# Nanobody variants against a streptococcal copper chaperone

The nanobody covered a helical face of its target, a copper chaperone from Streptococcus, along with the following loop and the edge of a strand. This surface mixed hydrophobic side chains with hydroxyl and acidic groups.

Target sequence: MGKLSPKPRTNIKKLTWEDLDQTLKCIFESTADDTPSATIEYSLYEMSKDEIITEASKQGYKVSETAPGYLTFE

Starting nanobody sequence: EVQLVESGGGVVQPGGSLRLSCAASGFTSSIYFDAWYRQAAGIERELIASITSLGTMNLVDSVKGRFTISRDNSENTMYLQMNSLRAEDTGLYYCARKDLLRGTPDYWGQGTLVTVSS

Backbone model:
């Protein structure tokens, strides 16, 4: 009788465009640095990496993948 | 009733590492902005790192590549991992929280001292 139970389902609610917009504004409005930046783990978001990069570039951000799984907005 | 408590400061040689912790208690909002500030003698506090309740991070240029910021939501604790420490990193390190949902003023800890000297 040593069988495993089914793998528990991960119930993680992913972040939205509204969440991203709010958290970016929070960082950029709060920093006093000459070259402000914000870094996210994009897998936490419901949007794909490419969708995030495309939209952010359109809105005037410079976006790069500064580490595997992370996007930095400048 | 709300409280921020820093820990992990100390004396370390140049090139060394320290890990600072900021434990928060008594806060009720799930939407907030946490930050580390540093104050050297005779200088205003400077923001060096921040993290939102959604995990968005910022580090200023002077510490990028040497420091990392992280958060353990289950422990309501923010961390600052400081590597490759330099003499100019010496100072009093404060954590601060802005409770974004309530629009309250910034909350501050008492600070923890970091001394980098040979």
């Amino acid at each position: 009788m040593g069988k495993l139970s089914p793998k528990p389902r991960t119930n993680i609610k992913k972040l939205t465009w509204e969440d991203l917009d709010q958290t970016l504004k929070c960082i950029f409005e709060s920093t006093a640095d000459d070259t402000p930046s914000a870094t996210i783990e994009y897998s936490l978001y419901e949007m794909s990496k490419d969708e995030i990069i495309t939209e952010a570039s359109k809105q005037g951000y410079k976006v790069s993948e500064t580490a595997p799984g992370y996007l930095t907005f400048e | 009733e709300v409280q921020l408590v820093e820990s992990g400061g100390g004396v370390v040689q140049p090139g060394g590492s320290l890990r600072l912790s900021c434990a928060a208690s008594g806060f009720t909002s799930s939407i907030y902005f946490d930050a580390w500030y540093r104050q050297a003698a005779g200088i205003e506090r400077e923001l060096i790192a921040s993290i939102t309740s959604l995990g968005t991070m910022n580090l200023v240029d002077s510490v990028k590549g040497r420091f990392t910021i992280s958060r353990d939501n289950s422990e309501n604790t923010m961390y600052l991992q400081m590597n490759s420490l330099r003499a100019e990193d010496t100072g009093l390190y404060y954590c601060a929280r802005k409770d974004l949902l309530r629009g309250t003023p910034d909350y501050w800890g008492q600070g923890t001292l970091v001394t980098v000297s040979s």

Every structure and binding effect described here was computed, not measured. Residues are numbered sequentially along each chain, not by an antibody scheme. Each candidate was made from and compared with the working design, the best binder up to that point.

## 1. L54→E/L100→W

Binder L54, in CDR2, rested against target L15 and D19, while L100, in CDR3, touched target C26. With L54→E/L100→W, predicted binding suffered, and both leucines stayed. The candidate could not be placed reliably on the target. Glutamate may have been repelled by D19, or tryptophan may have crowded C26, but the two effects could not be separated.

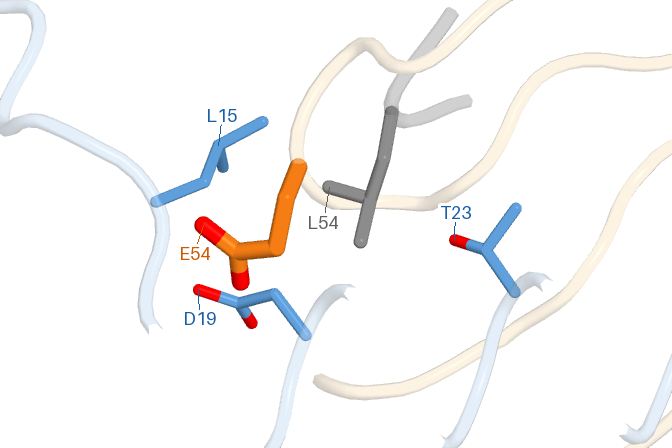
L54→E, with the old side chain in gray, the new one in orange and target L15, D19 and T23 in blue. In every panel, a dashed line is a polar contact in that particular model; some don't hold up in repeat predictions, and the text doesn't count them.

## 2. T52→N

In CDR2, T52 hydrogen-bonded to target T23 and lay against I27. Compared with the working design, T52→N was predicted to bind more weakly and was dropped. No dependable model of the complex emerged. Asparagine can also form hydrogen bonds, but its longer reach and lack of a methyl group probably suited this part of the helix less well.

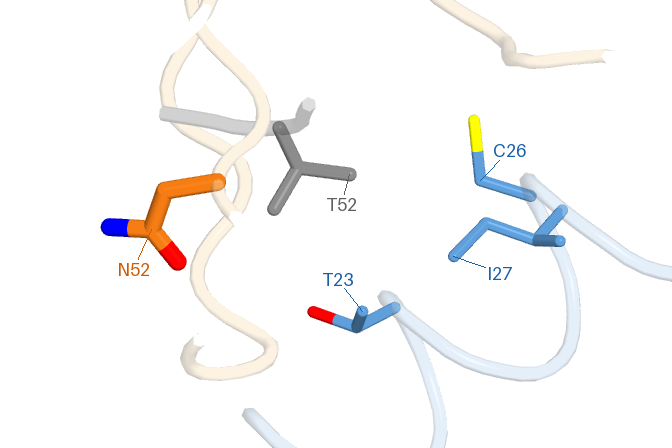
T52→N beside target T23, C26 and I27.

## 3. T56→D

T56, also in CDR2, hydrogen-bonded to target T23 and nestled among T23, I27 and I40, between helix and strand. Introduced into the binder, T56→D compromised the computed affinity, so threonine remained. The binding position became uncertain, plausibly because a charged carboxylate is costly to bury beside isoleucines.

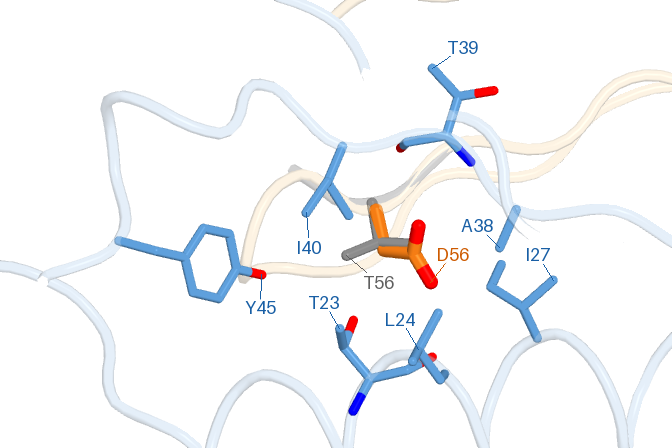
T56→D laid onto the earlier design's pose, among target residues including T23, I27 and I40.

## 4. M57→I

The backbone of CDR2 residue M57 hydrogen-bonded to that of target T39, and its side chain lay over T39 and Y70. Relative to the working design, M57→I seemed to disfavor complex formation in the prediction and was not kept. Its contacts could not be assigned with confidence. The shorter, branched isoleucine may have lacked methionine's reach across these strand residues.

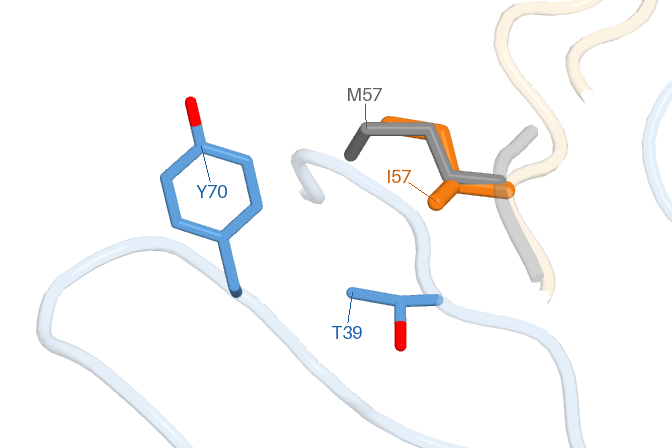
M57→I superimposed on the earlier design's pose, with target T39 and Y70.

## 5. L54→H/M57→T

This candidate altered CDR2 at L54, which touched target L15 and D19, and at M57, which met target T39 and Y70. Modelled binding declined with L54→H/M57→T, leaving the starting design in place. No clear bound arrangement was found. Both changes replaced hydrophobic side chains with more polar ones, so lost packing was a possible cause at either site.

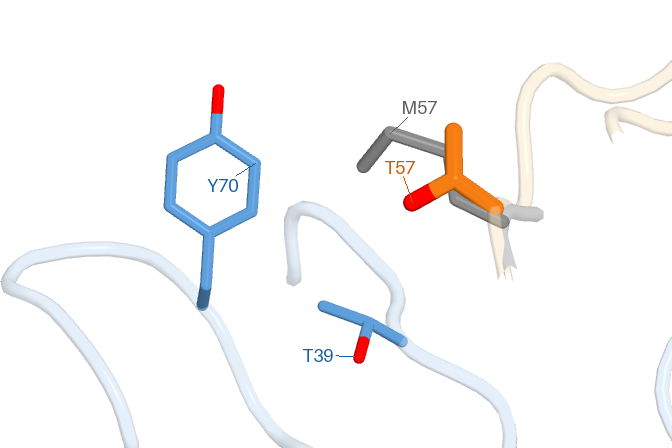
M57→T laid onto the earlier design's pose, near target T39 and Y70.

## 6. F33→L

F33, in CDR1, pressed against C26, I27 and S30 on the target helix. Against the working design, F33→L was far stronger in predicted binding and was carried forward. L33 touched only target C26, so added contacts did not explain the gain. The smaller side chain may have relieved crowding against the helix while keeping the spot hydrophobic.

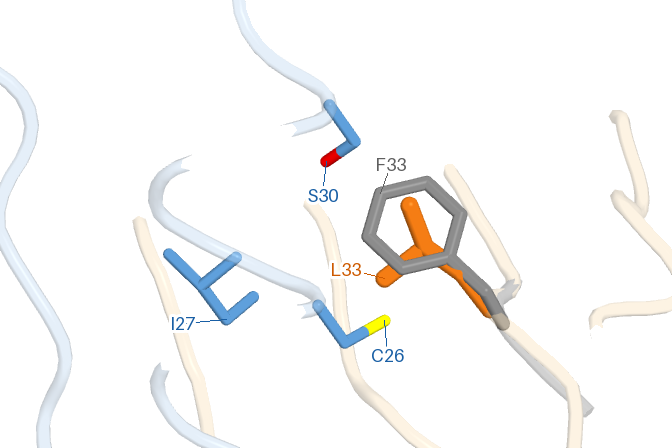
F33→L facing target C26, I27 and S30.

## 7. I31→F

CDR1 residue I31 had no consistent contact with the target. Once introduced, I31→F improved the expected affinity and joined the working design. The new ring lay against target Q22, and binder T56 regained its packing against target I27. Phenylalanine probably spanned a gap to the helix that isoleucine could not fill.

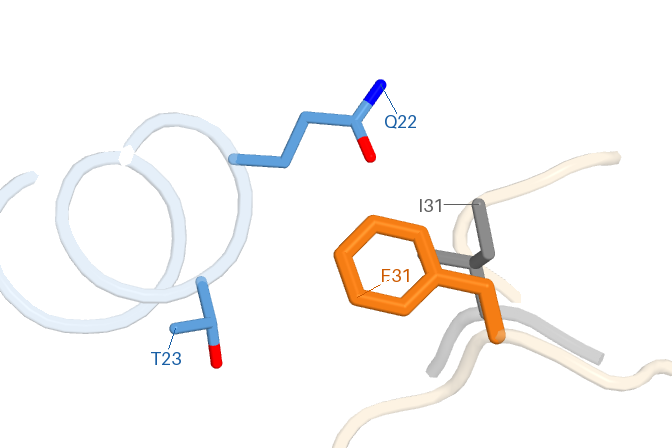
I31→F next to target Q22 and T23.

## 8. G55→S/L100→I

G55, in CDR2, only grazed target T39, and L100, in CDR3, leaned on target C26. Relative to the working design, G55→S/L100→I was predicted to favor complex formation, and both changes were adopted. S55 brushed target T39 and L44, I100 kept the C26 contact, and binder F31 now also reached target T23 and C26. Closer seating of that ring may have accounted for the gain, but neither change was tested alone.

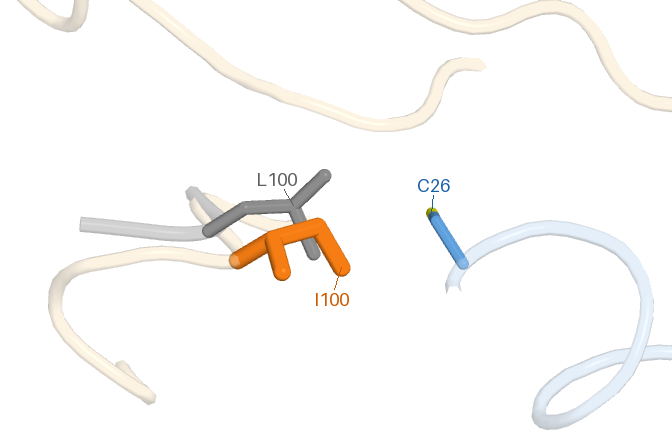
L100→I beside target C26.

## 9. T52→V

In the working design, T52 hydrogen-bonded to target T23 and touched C26 and I27. With T52→V, predicted binding suffered greatly, and threonine was retained. The candidate had no well-defined position on the target. Valine has nearly the shape of threonine but lacks its hydroxyl, which pointed to the bond with T23 as the important loss.

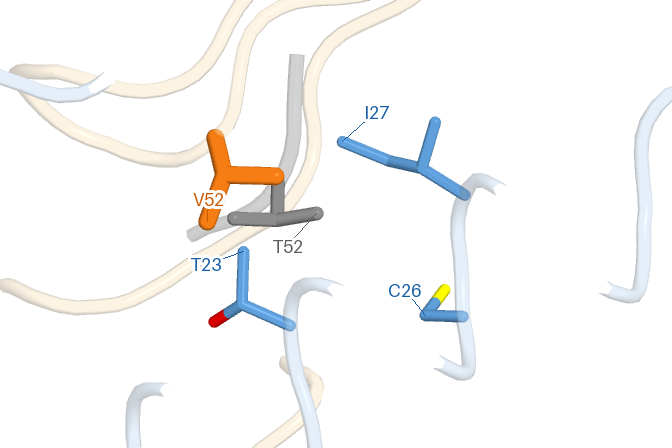
T52→V with target T23, C26 and I27.

## 10. F31→T

The ring of binder F31 covered Q22, T23 and C26 on the target helix. Set against the working design, F31→T was computed to bind more weakly and was discarded. T31 made only glancing contact with Q22, suggesting that it was too short to replace the ring's packing.

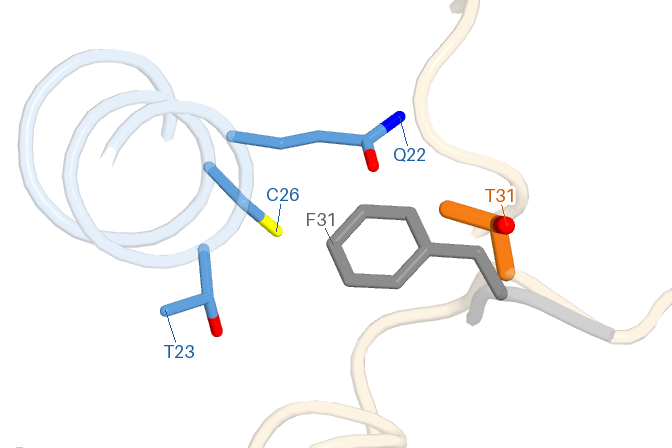
F31→T opposite target Q22, T23 and C26.

## 11. F31→T/M57→E

Binder F31 lay on target Q22, T23 and C26, while M57 lay on target T39 and Y70. Introduced together, F31→T/M57→E severely compromised the predicted affinity and were not kept. T31 skimmed Q22, and E57 held the backbone bond to T39 without methionine's packing. Binder T56 gained contact with target A38, while binder V60 lost target D33. Since F31→T alone had cost less, glutamate probably added a penalty of its own.

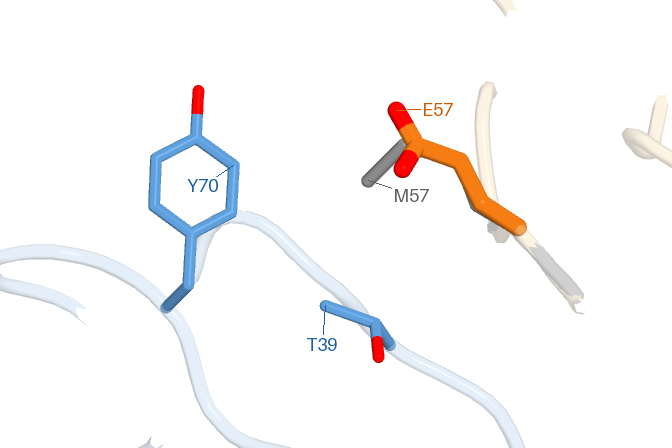
M57→E near target T39 and Y70.

## 12. L54→Y

Binder L54 sat against target L15, D19 and T23. Relative to the working design, L54→Y seemed to leave modelled complex formation about the same, so leucine stayed. Tyrosine preserved those contacts and added a hydrogen bond to D19. That bond may only have repaid the cost of taking the polar groups away from water.

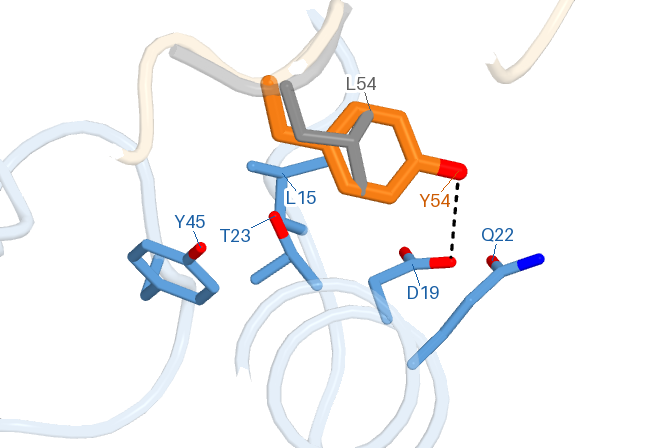
L54→Y among target residues including L15, D19 and T23.

## 13. F31→I/M57→P

This candidate replaced binder F31, which covered target Q22, T23 and C26, and M57, which paired with the backbone of target T39 and touched Y70. Predicted binding fell sharply with F31→I/M57→P, and the pair was rejected. The complex could not be modelled with confidence. Proline lacks the backbone NH used in strand pairing, which may have compounded the loss of the ring.

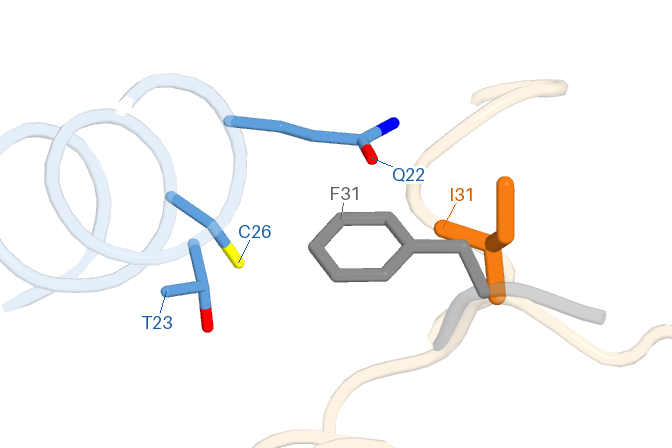
F31→I overlaid on the earlier design's pose, with target Q22, T23 and C26.

## 14. T52→F

Binder T52 was tucked against target C26 and I27 and hydrogen-bonded to T23. Compared with the working design, T52→F was expected to bind far more weakly and was set aside. No trustworthy placement was obtained. Phenylalanine removed the hydroxyl and was probably also too bulky for this space.

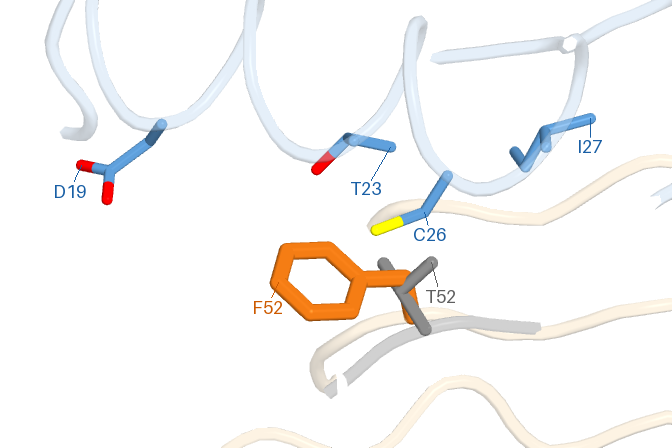
T52→F beside target D19, T23, C26 and I27.

## 15. F31→H

Binder F31 presented a nonpolar ring to target Q22, T23 and C26. Placed in the binder, F31→H lowered the computed affinity, and phenylalanine remained. Histidine hydrogen-bonded to Q22 but gave up the packing, and binder V60 lost contact with target D33. A polar bond apparently did not compensate for the larger, more hydrophobic ring.

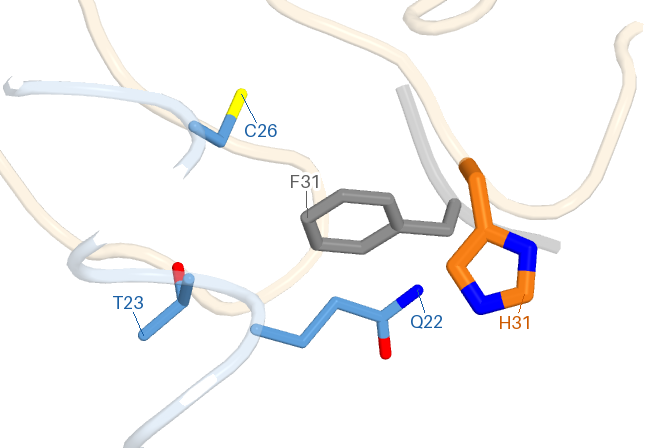
F31→H facing target Q22, T23 and C26.

## 16. L33→E

L33, in CDR1, rested on target C26. Relative to the working design, L33→E was predicted to strongly disfavor complex formation and was dropped. Glutamate still touched C26 and added a hydrogen bond to target S30, while binder T56 exchanged contact with target I27 for A38. Burying a charge at this largely nonpolar patch likely cost more than the bond returned.

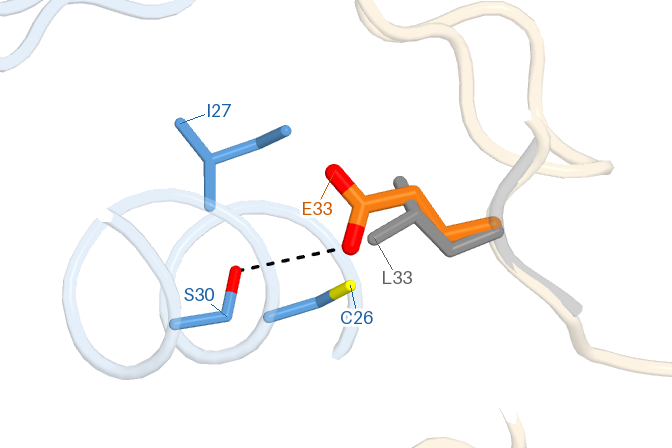
L33→E with target C26, I27 and S30.

## 17. T56→V

Binder T56 hydrogen-bonded to target T23 while fitting against T23, I27 and I40. With T56→V, modelled binding suffered heavily, so threonine stayed. The bound arrangement was left unresolved. Together with the aspartate candidate, this suggested that the site needed a small, uncharged hydrogen-bonding partner, and that shape alone was insufficient.

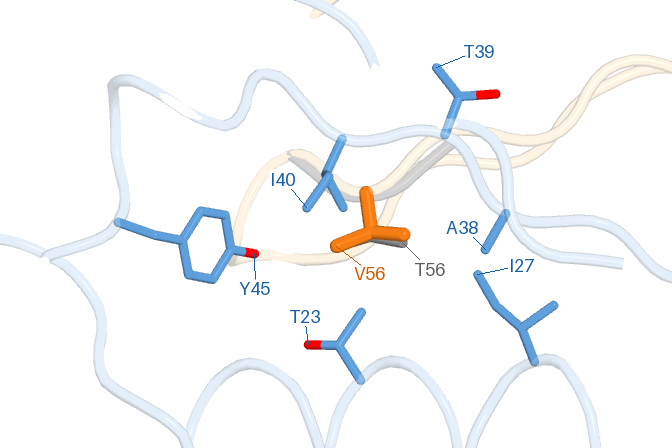
T56→V among target residues including T23, I27 and I40.

## 18. F31→I/M57→I

Binder F31 engaged Q22, T23 and C26 on the target helix, and M57 engaged target T39 and Y70. Introduced into the binder, F31→I/M57→I greatly reduced the predicted affinity, and the working design stood. I31 scarcely reached Q22, I57 kept only the backbone bond to T39, and binder V60 parted from target D33. Isoleucine had ranked lower at each position in earlier single changes, so lost packing at both probably contributed.

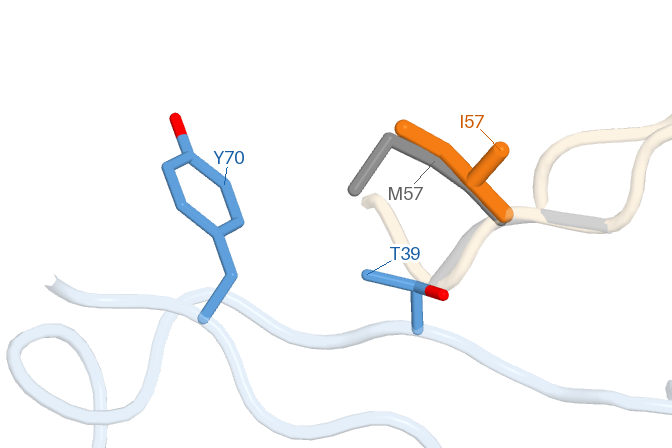
M57→I beside target T39 and Y70.

## The best design and what the target favored

The best design was candidate 8, which carried I31→F/F33→L/G55→S/L100→I. It was predicted to bind far better than the start, and its interface was modelled with confidence.

Final sequence: EVQLVESGGGVVQPGGSLRLSCAASGFTSSFYLDAWYRQAAGIERELIASITSLSTMNLVDSVKGRFTISRDNSENTMYLQMNSLRAEDTGLYYCARKDILRGTPDYWGQGTLVTVSS

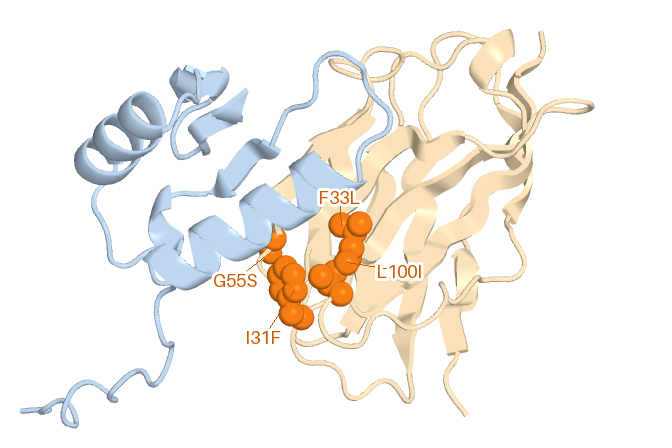
The whole final complex, with the target in pale blue, the binder in pale orange and side chains that differ from the start as orange spheres.

The predictions favored threonine at binder positions 52 and 56, each offering a hydroxyl to target T23 and compact packing against I27. At 57 they favored methionine, which combined backbone pairing with side-chain contact on target T39 and Y70. Along the helix, they preferred a nonpolar aromatic ring at binder position 31 and a medium-sized aliphatic residue at 33. Position 54 accepted leucine or tyrosine, while S55 and I100 were supported only as a pair. Binder N58, V60, D61 and K64 contacted the target stretch from D33 to S37 but were never varied.

The predictions argued against removing either threonine hydroxyl, placing a large ring at 33 or 52, putting an acid at 33 or 56, or shortening the side chain at 31 or 57. New hydrogen bonds at 31, 33 and 54 brought no computed advantage. Overall, they favored well-fitted hydrophobic side chains around the existing hydrogen bonds to target T23 and T39.